Nanobody mutations against an E. coli toxin-domain protein, worked through one by one

The target is the zincin-like metallopeptidase toxin domain-containing protein from Escherichia coli, and the binder is a nanobody. Residues are numbered straight along each chain.

Target sequence: ESLPKNATLYEVYHEVIHAKQFAKIGREAYEALGRLSREEHVLNEILKSKNLFNEAEIAHAIKYVEGLREKFMMGLIN

Starting nanobody, the first current lead: DVQLQASGGGSVQAGGSLRLSCVASQNISNDDLMGWYRQVPGSQRERVALIGDSIIDYAGSVEGRFTISRDNAKNSIYLQMNNLKPEDSAVYYCRALIGRWYWGQGTQVTVSS

Co-folded model of the target and the binder:
């Protein structure tokens, strides 16, 4: 199910978690990782803070990564 | 400078298993991103698996068949390769980010159908 147009908290947290990982491990390590592992990290961090998000946002976050896992197994993303 | 010594390559029939080892010449910690790349002639080295602090990352082609692990007490990482396929044949290189990137020498893996 798609997020409402005003669901900016999830979108902001999603990008902030990517940026925090980048800052923590550095450009060279971050760029060496595949896309799926970086997106799995974001999902894990969102689930640790799930009380900040409504049920639709959590369901979206899970379904988004499930879709990425499918593409990963098909060789469409790293 | 860090030296990385890879070993454990060899020839195996499809469906078989091999375990690669890589020993670093300096102490390693969980913060050091380390792993394996592979290369067939005429291609770029491609990522196979990486391990770091709370990070385990696999290429899609090996997910579910290969397992990367680390033993800091032995300054080593390992790649357990199960259910090997002919397309896994390549030279495998250990790589580590310990302040900067280092490459090990390759070890040949050959999988026969």
């Amino acid at each position: 199910e798609s997020l409402p147009k005003n669901a900016t908290l999830y979108e902001v947290y999603h990008e902030v978690i990517h940026a925090k990982q980048f800052a923590k491990i550095g450009r060279e390590a971050y760029e060496a990782l595949g896309r799926l592992s970086r997106e799995e990290h974001v999902l894990n961090e969102i689930l640790k803070s799930k009380n900040l998000f409504n049920e639709a946002e959590i369901a979206h976050a899970i379904k988004y990564v499930e879709g990425l896992r499918e593409k990963f197994m098909m060789g469409l993303i790293n | 400078d860090v030296q990385l010594q890879a070993s454990g390559g060899g020839s195996v029939q499809a469906g078989g298993s091999l375990r690669l080892s890589c020993v670093a010449s300096q102490n390693i910690s969980n913060d050091d991103l380390m792993g394996w790349y592979r290369q067939v002639p005429g291609s770029q080295r491609e990522r196979v698996a990486l391990i770091g602090d709370s990070i385990i990352d696999y290429a899609g082609s090996v997910e579910g068949r290969f397992t990367i692990s680390r033993d800091n007490a032995k300054n080593s990482i390992y790649l357990q390769m199960n259910n090997l396929k002919p397309e896994d044949s390549a030279v495998y290189y250990c790589r580590a980010l310990i302040g900067r990137w280092y490459w090990g020498q390759g070890t040949q893996v050959t999988v026969s159908s």

The structures here are computed, and so is every effect on binding; none of it has been measured.

Leu33 in the binder's CDR1 packs against the target's Ala29, and Trp101 in CDR3 lies against the target's Glu28 and Ala32. True or false: Leu33Met + Trp101Ile makes the nanobody a weaker binder of the target.

Result: True, it is predicted to become weaker, so the current lead stays. The model gives no trustworthy placement for either new side chain. Isoleucine lacks the broad aromatic surface of tryptophan, which may matter, but the two mutations are not separated.

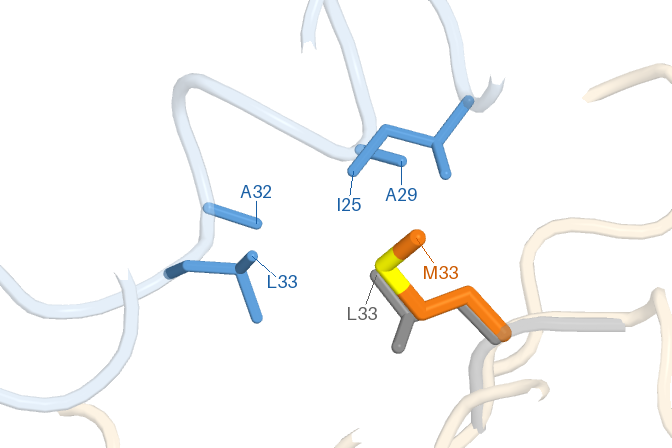
Leu33Met, new side chain orange over the old one in gray, with the target's Ile25, Ala29, Ala32 and Leu33 in blue. The close-ups each come from a single predicted structure, whose polar contacts are dashed; only those that persist from model to model count as bonds in the text.

Leu97, in CDR3, packs against the target's Glu28 and Ala29. Does Leu97Tyr, made alone, hurt the nanobody's binding?

Result: Yes, it is predicted to hurt binding, and the current lead is unchanged. Where the tyrosine would sit is uncertain. Its ring is bulkier than leucine and probably does not settle easily into this version of the interface.

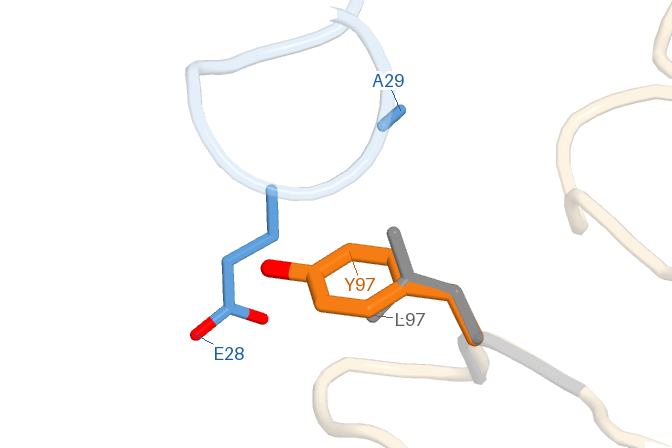
Leu97Tyr laid onto the earlier pose, with the target's Glu28 and Ala29.

Asp57, in CDR2, is a busy residue: it packs against the target's Leu33 and Ser37, and hydrogen-bonds to Ser37 and to the backbone of Gly34. Tell me whether Asp57Glu affects how the nanobody binds the target.

Result: It seems to: binding is predicted to weaken, and the lead keeps Asp57. No new contacts can be read with confidence. Glutamate has the same charge but is longer, so the likely problem is size.

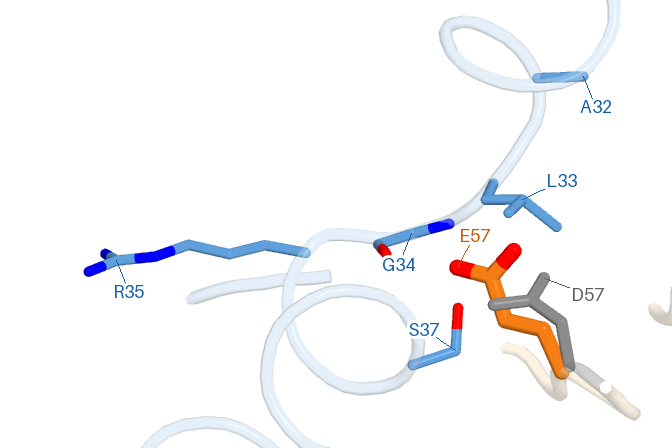
Asp57Glu laid onto the earlier pose, with the target's Ala32, Leu33, Gly34, Arg35 and Ser37.

Met34 sits in CDR1 and makes no steady contact with the target. True or false: Met34Leu makes the nanobody a weaker binder.

Result: True, weaker binding is predicted, and the current lead stands. The contacts do not explain this, since the old residue had none to lose and the new one's position is unclear.

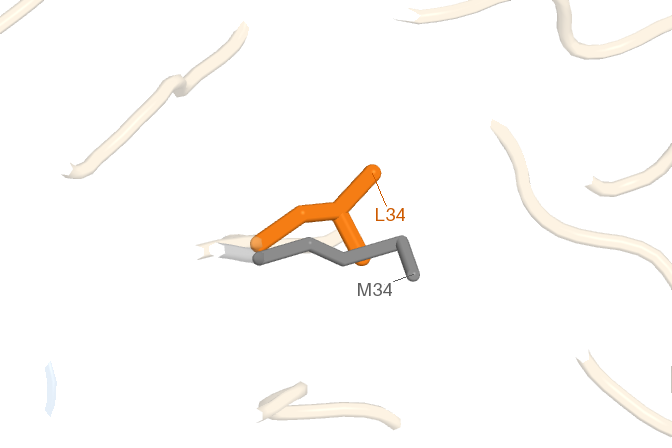
Met34Leu laid onto the earlier pose; no target residue is close enough to be drawn.

Return to Asp57, with its packing on the target's Leu33 and Ser37 and its hydrogen bonds to Ser37 and the Gly34 backbone. Does Asp57Ser hurt the nanobody's binding?

Result: Yes, the computed binding gets worse, and the mutation is dropped. The serine's contacts cannot be stated reliably. It is polar, but shorter and uncharged, so it probably cannot replace all that aspartate does.

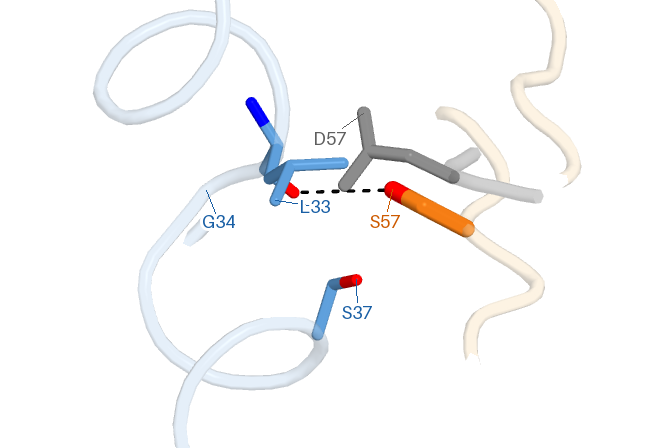
Asp57Ser with the target's Leu33, Gly34 and Ser37.

Ile55, in CDR2, packs against the target's Ile25 and Leu33. Tell me whether Ile55Val affects how the nanobody binds the target.

Result: It seems to: the prediction is weaker binding, and Ile55 remains in the lead. The model is unsure of the new pose. Valine is just as greasy but smaller, so it may fill the space between those residues less well.

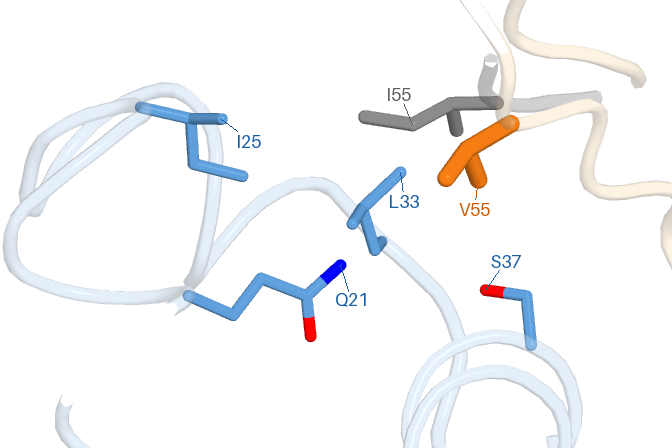
Ile55Val laid onto the earlier pose, with the target's Gln21, Ile25, Leu33 and Ser37.

Tyr58, also in CDR2, only grazes the target's Phe72. True or false: Tyr58Trp makes the nanobody a weaker binder.

Result: True, it is expected to bind less well, and the current lead is kept. The tryptophan cannot be placed with confidence. It is still aromatic but larger, and the extra bulk may be hard to accommodate.

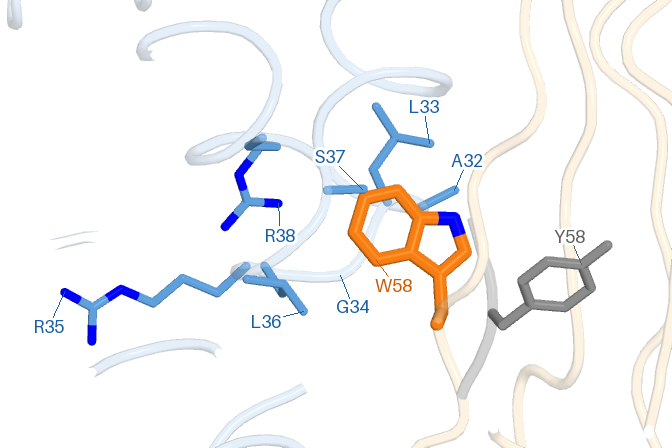
Tyr58Trp laid onto the earlier pose, with the target's Ala32, Leu33, Gly34, Arg35, Leu36, Ser37 and Arg38.

Leu50, in CDR2, packs against the target's Ala32 and Leu33, while Asp57 holds Leu33, Gly34 and Ser37 as before. Does Leu50Arg + Asp57Glu hurt the nanobody's binding?

Result: Yes, binding is predicted to weaken, and neither mutation is carried forward. No dependable contacts emerge. Asp57Glu alone already had this effect, so the design does not show what Leu50Arg adds, though a charged side chain is a doubtful swap against two greasy residues.

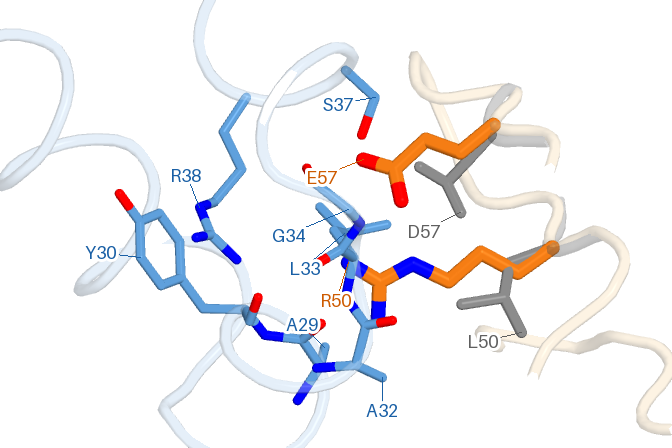
Leu50Arg + Asp57Glu laid onto the earlier pose, with the target's Ala29, Tyr30, Ala32, Leu33, Gly34, Ser37 and Arg38.

Two CDR2 residues at the edge change next: Ile56, which lightly touches the target's Ser37, and Tyr58, which grazes Phe72. Tell me whether Ile56Arg + Tyr58Phe affects how the nanobody binds the target.

Result: It seems to: binding is predicted to improve, and this design becomes the current lead. Arg56 has no steady contact, Phe58 still only grazes Phe72, and Ile55 loses its packing on the target's Ile25. The contacts therefore do not explain the gain, nor show which mutation brings it.

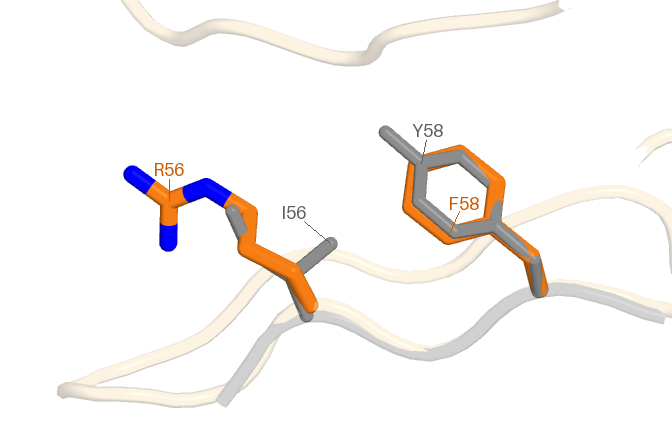
Ile56Arg + Tyr58Phe; no target residue is close enough to be drawn.

The lead now carries Arg56 and Phe58. Phe58 skims the target's Phe72, and Trp101 packs against Glu28 and Ala32. True or false: Phe58Ile + Trp101Arg makes the nanobody a weaker binder.

Result: True, and by a wide margin in the prediction; the lead stays. Neither new side chain is placed reliably. Both mutations remove an aromatic ring, a plausible cause, and arginine's charge opposite Glu28 evidently does not rescue the pair.

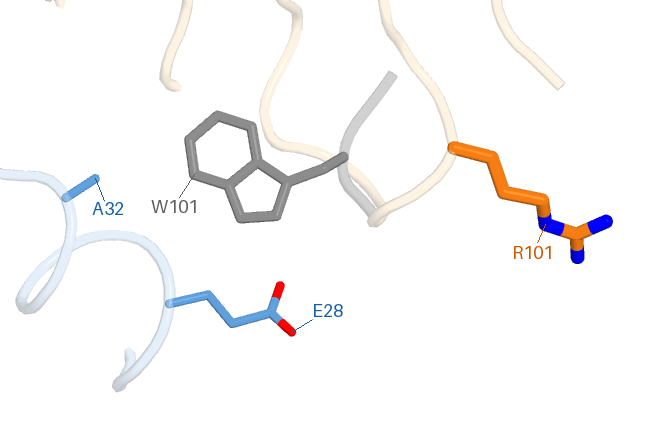
Trp101Arg laid onto the earlier pose, with the target's Glu28 and Ala32.

Asp57 still packs on the target's Leu33 and Ser37 and hydrogen-bonds to Ser37 and the Gly34 backbone; Phe58 still grazes Phe72. Does Asp57Gly + Phe58Tyr, which puts back the starting tyrosine, hurt the nanobody's binding?

Result: Yes, a large loss is predicted, and the lead is unchanged. The new contacts are unresolved. Glycine has no side chain to do aspartate's work, which probably contributes, but the pair cannot be split.

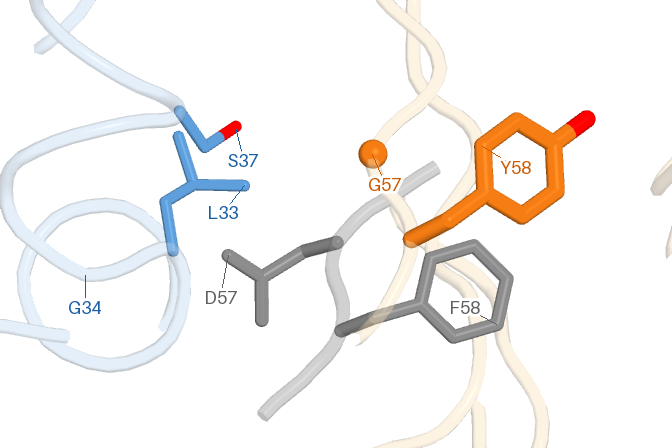
Asp57Gly + Phe58Tyr with the target's Leu33, Gly34 and Ser37.

Consider Asp57, bound to the target's Leu33, Gly34 and Ser37, together with Trp101, packed on Glu28 and Ala32. Tell me whether Asp57Glu + Trp101Phe affects how the nanobody binds the target.

Result: It seems to: binding is predicted to weaken greatly, and both mutations are discarded. The model commits to no new contacts. Asp57Glu was unfavorable alone in the starting nanobody; phenylalanine's smaller ring may add to the loss, but that is not isolated.

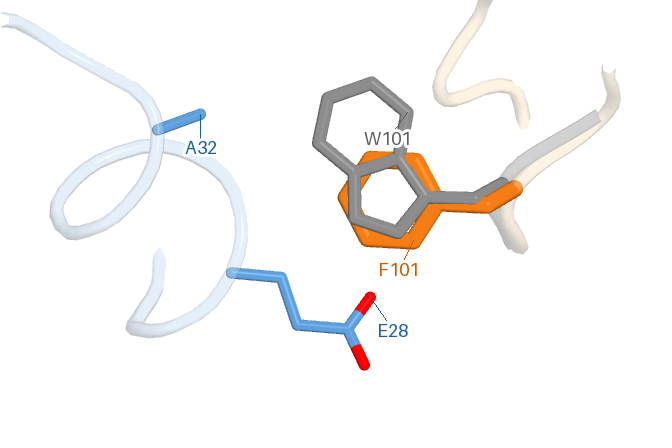
Trp101Phe laid onto the earlier pose, with the target's Glu28 and Ala32.

The same two positions, with the same contacts, now both receive phenylalanine. True or false: Asp57Phe + Trp101Phe makes the nanobody a weaker binder.

Result: True, much weaker by prediction, so the lead holds. The new poses are again uncertain. Phe57 has neither charge nor hydrogen-bonding groups on its side chain, a likely handicap where aspartate bonds to Ser37 and Gly34.

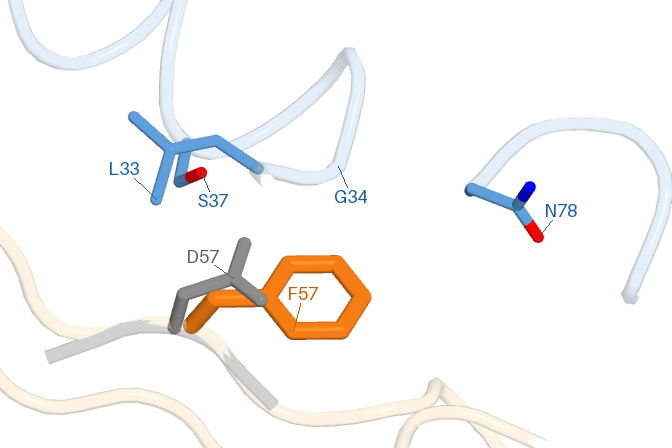
Asp57Phe laid onto the earlier pose, with the target's Leu33, Gly34, Ser37 and Asn78.

Asn30, in CDR1, has no steady contact with the target; Leu97 packs on Glu28 and Ala29. Does Asn30Asp + Leu97Tyr hurt the nanobody's binding?

Result: Yes, the predicted loss is large, and the lead keeps Asn30 and Leu97. No contacts can be assigned to either new residue. Leu97Tyr also failed to help the starting nanobody, but the share due to Asn30Asp is unknown.

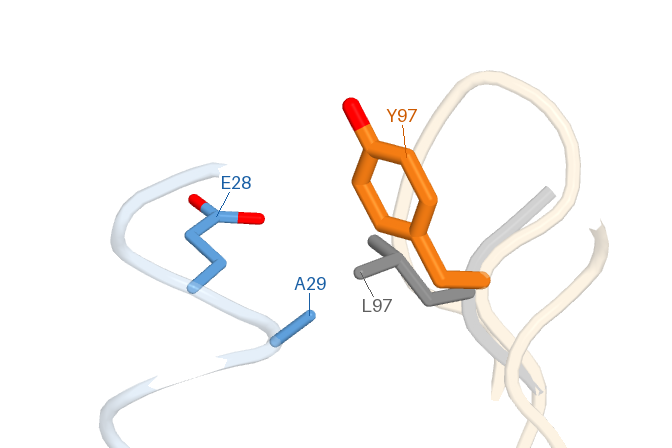
Leu97Tyr laid onto the earlier pose, with the target's Glu28 and Ala29.

In CDR2, Leu50 packs against the target's Ala32 and Leu33, while Gly52 makes no steady contact. Tell me whether Leu50His + Gly52Val affects how the nanobody binds the target.

Result: It seems to: a large improvement is predicted, and this becomes the current lead. His50 hydrogen-bonds to the backbone of the target's Ala32 and still packs on that residue. Val52 packs on Ile25 and Leu33, Asp53 now packs on Lys24, and Ile55 reaches Gln21 and His41. The added polar and greasy contacts likely work together, but neither mutation can claim the gain.

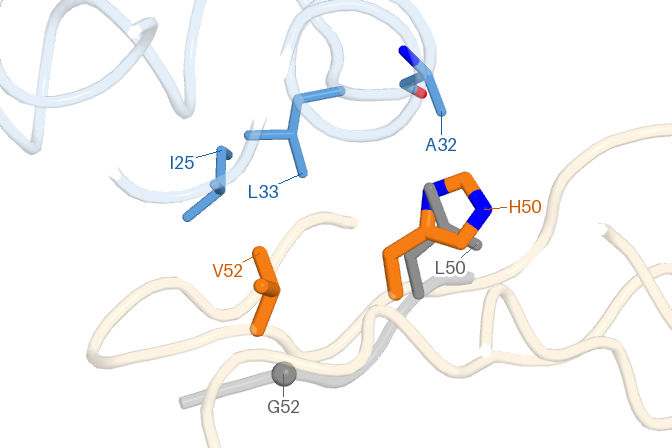
Leu50His + Gly52Val with the target's Ile25, Ala32 and Leu33.

In this new lead, Ile55 packs on the target's Gln21, Leu33 and His41, and Asp57 keeps its contacts with Leu33, Gly34 and Ser37. True or false: Ile55Lys + Asp57Ser makes the nanobody a weaker binder.

Result: True, far weaker in the prediction, and the lead is retained. The replacements have no settled pose. Lysine puts a charge where a greasy side chain packed, and serine removes one, so either could be costly.

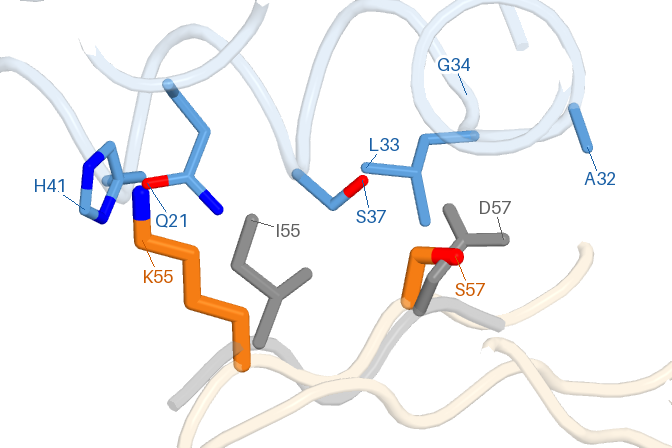
Ile55Lys + Asp57Ser laid onto the earlier pose, with the target's Gln21, Ala32, Leu33, Gly34, Ser37 and His41.

The binder's Leu33 now packs on the target's Ala29 and the target's own Leu33, and Ile55 on Gln21, Leu33 and His41. Does Leu33Tyr + Ile55Tyr hurt the nanobody's binding?

Result: Yes, it is predicted to hurt binding badly, and the lead is unchanged. Neither tyrosine is confidently placed. Two bulky rings replacing compact greasy side chains may crowd the interface, though their effects are not separated.

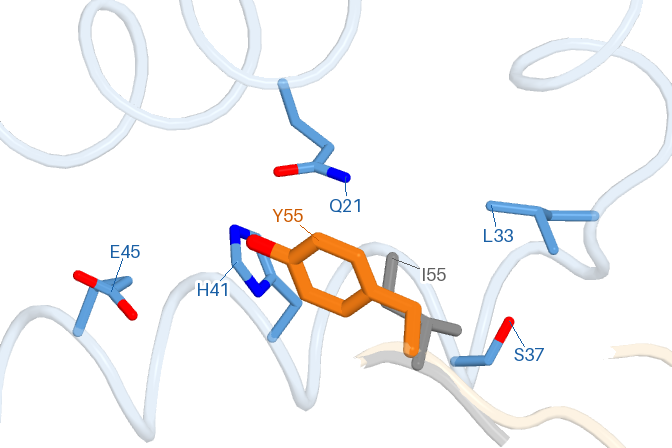
Ile55Tyr laid onto the earlier pose, with the target's Gln21, Leu33, Ser37, His41 and Glu45.

Asp57, with its contacts to the target's Leu33, Gly34 and Ser37 intact, is now changed alone. Tell me whether Asp57Asn affects how the nanobody binds the target.

Result: It seems to: binding is predicted to weaken greatly, and Asp57 stays. The asparagine's contacts remain unclear. It is nearly the same size as aspartate but uncharged, so the negative charge itself probably matters.

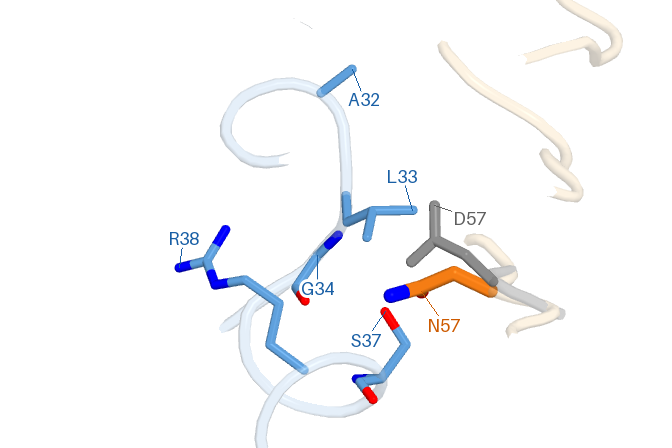
Asp57Asn laid onto the earlier pose, with the target's Ala32, Leu33, Gly34, Ser37 and Arg38.

Leu97 packs on the target's Glu28 and Ala29, now beside a CDR2 carrying His50 and Val52. True or false: Leu97Tyr, alone in this lead, makes the nanobody a weaker binder.

Result: False, it is predicted to become a stronger binder, and it becomes the current lead. Tyr97 packs on Glu28 but gives up Ala29, while Trp101 gains a hydrogen bond to Glu28. The same mutation did worse in the starting nanobody, so its value probably depends on the residues around it.

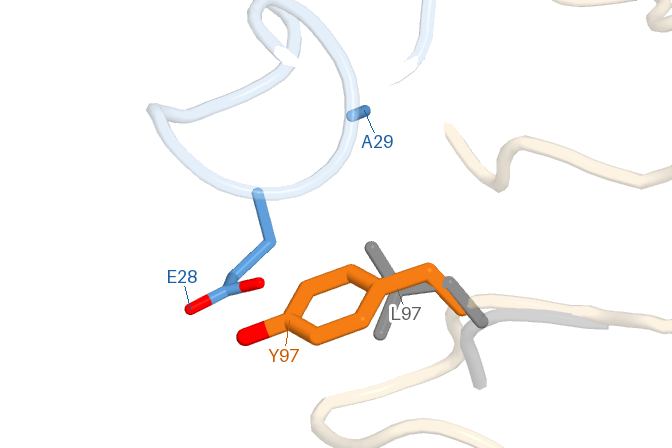
Leu97Tyr with the target's Glu28 and Ala29.

This lead is the best design overall, predicted to bind far more strongly than the starting nanobody. It carries His50, Val52, Arg56, Phe58 and Tyr97.

Final sequence: DVQLQASGGGSVQAGGSLRLSCVASQNISNDDLMGWYRQVPGSQRERVAHIVDSIRDFAGSVEGRFTISRDNAKNSIYLQMNNLKPEDSAVYYCRAYIGRWYWGQGTQVTVSS

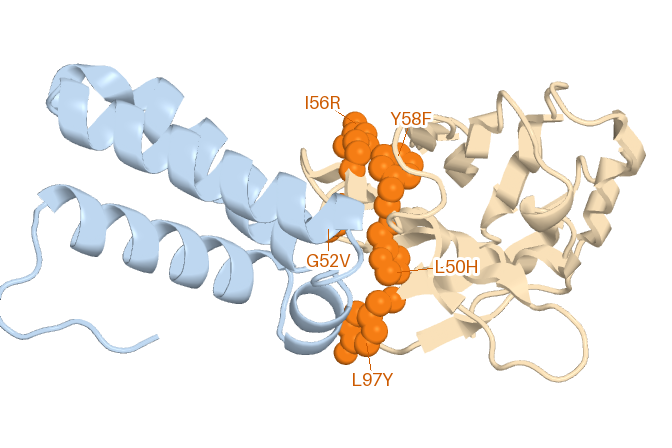
The whole final complex, target pale blue and nanobody pale orange, with the side chains that differ from the start as orange spheres.

What does this target want from a binder? The predictions favor a compact, negatively charged side chain at position 57, facing the target's Leu33, Gly34 and Ser37. Glutamate, serine and asparagine each look worse there on their own, and glycine and phenylalanine appear only in losing pairs. Position 55 favors isoleucine: valine alone is predicted to be weaker, while lysine and tyrosine lose in company. Nearby, His50 and Val52 are favored as a pair, against Ala32 and against Ile25 with Leu33.

Around Glu28, the predictions favor keeping Trp101, since isoleucine, arginine and phenylalanine all sit in losing pairs, though none was tried alone. Tyr97 is favored only alongside the improved CDR2. Leu33 is best left greasy and compact, with the same doubt about pairs. Asp53 and Glu63 form salt bridges with the target's Lys24 and Arg69 in the final model; neither was varied, so keeping them is a sensible inference rather than a tested lesson.

The things to avoid are altering the size or charge at position 57, placing tryptophan at 58, and assuming that a residue without contacts, such as Met34, is free to change. A mutation that fails in one background may also deserve another try once its neighbors have changed.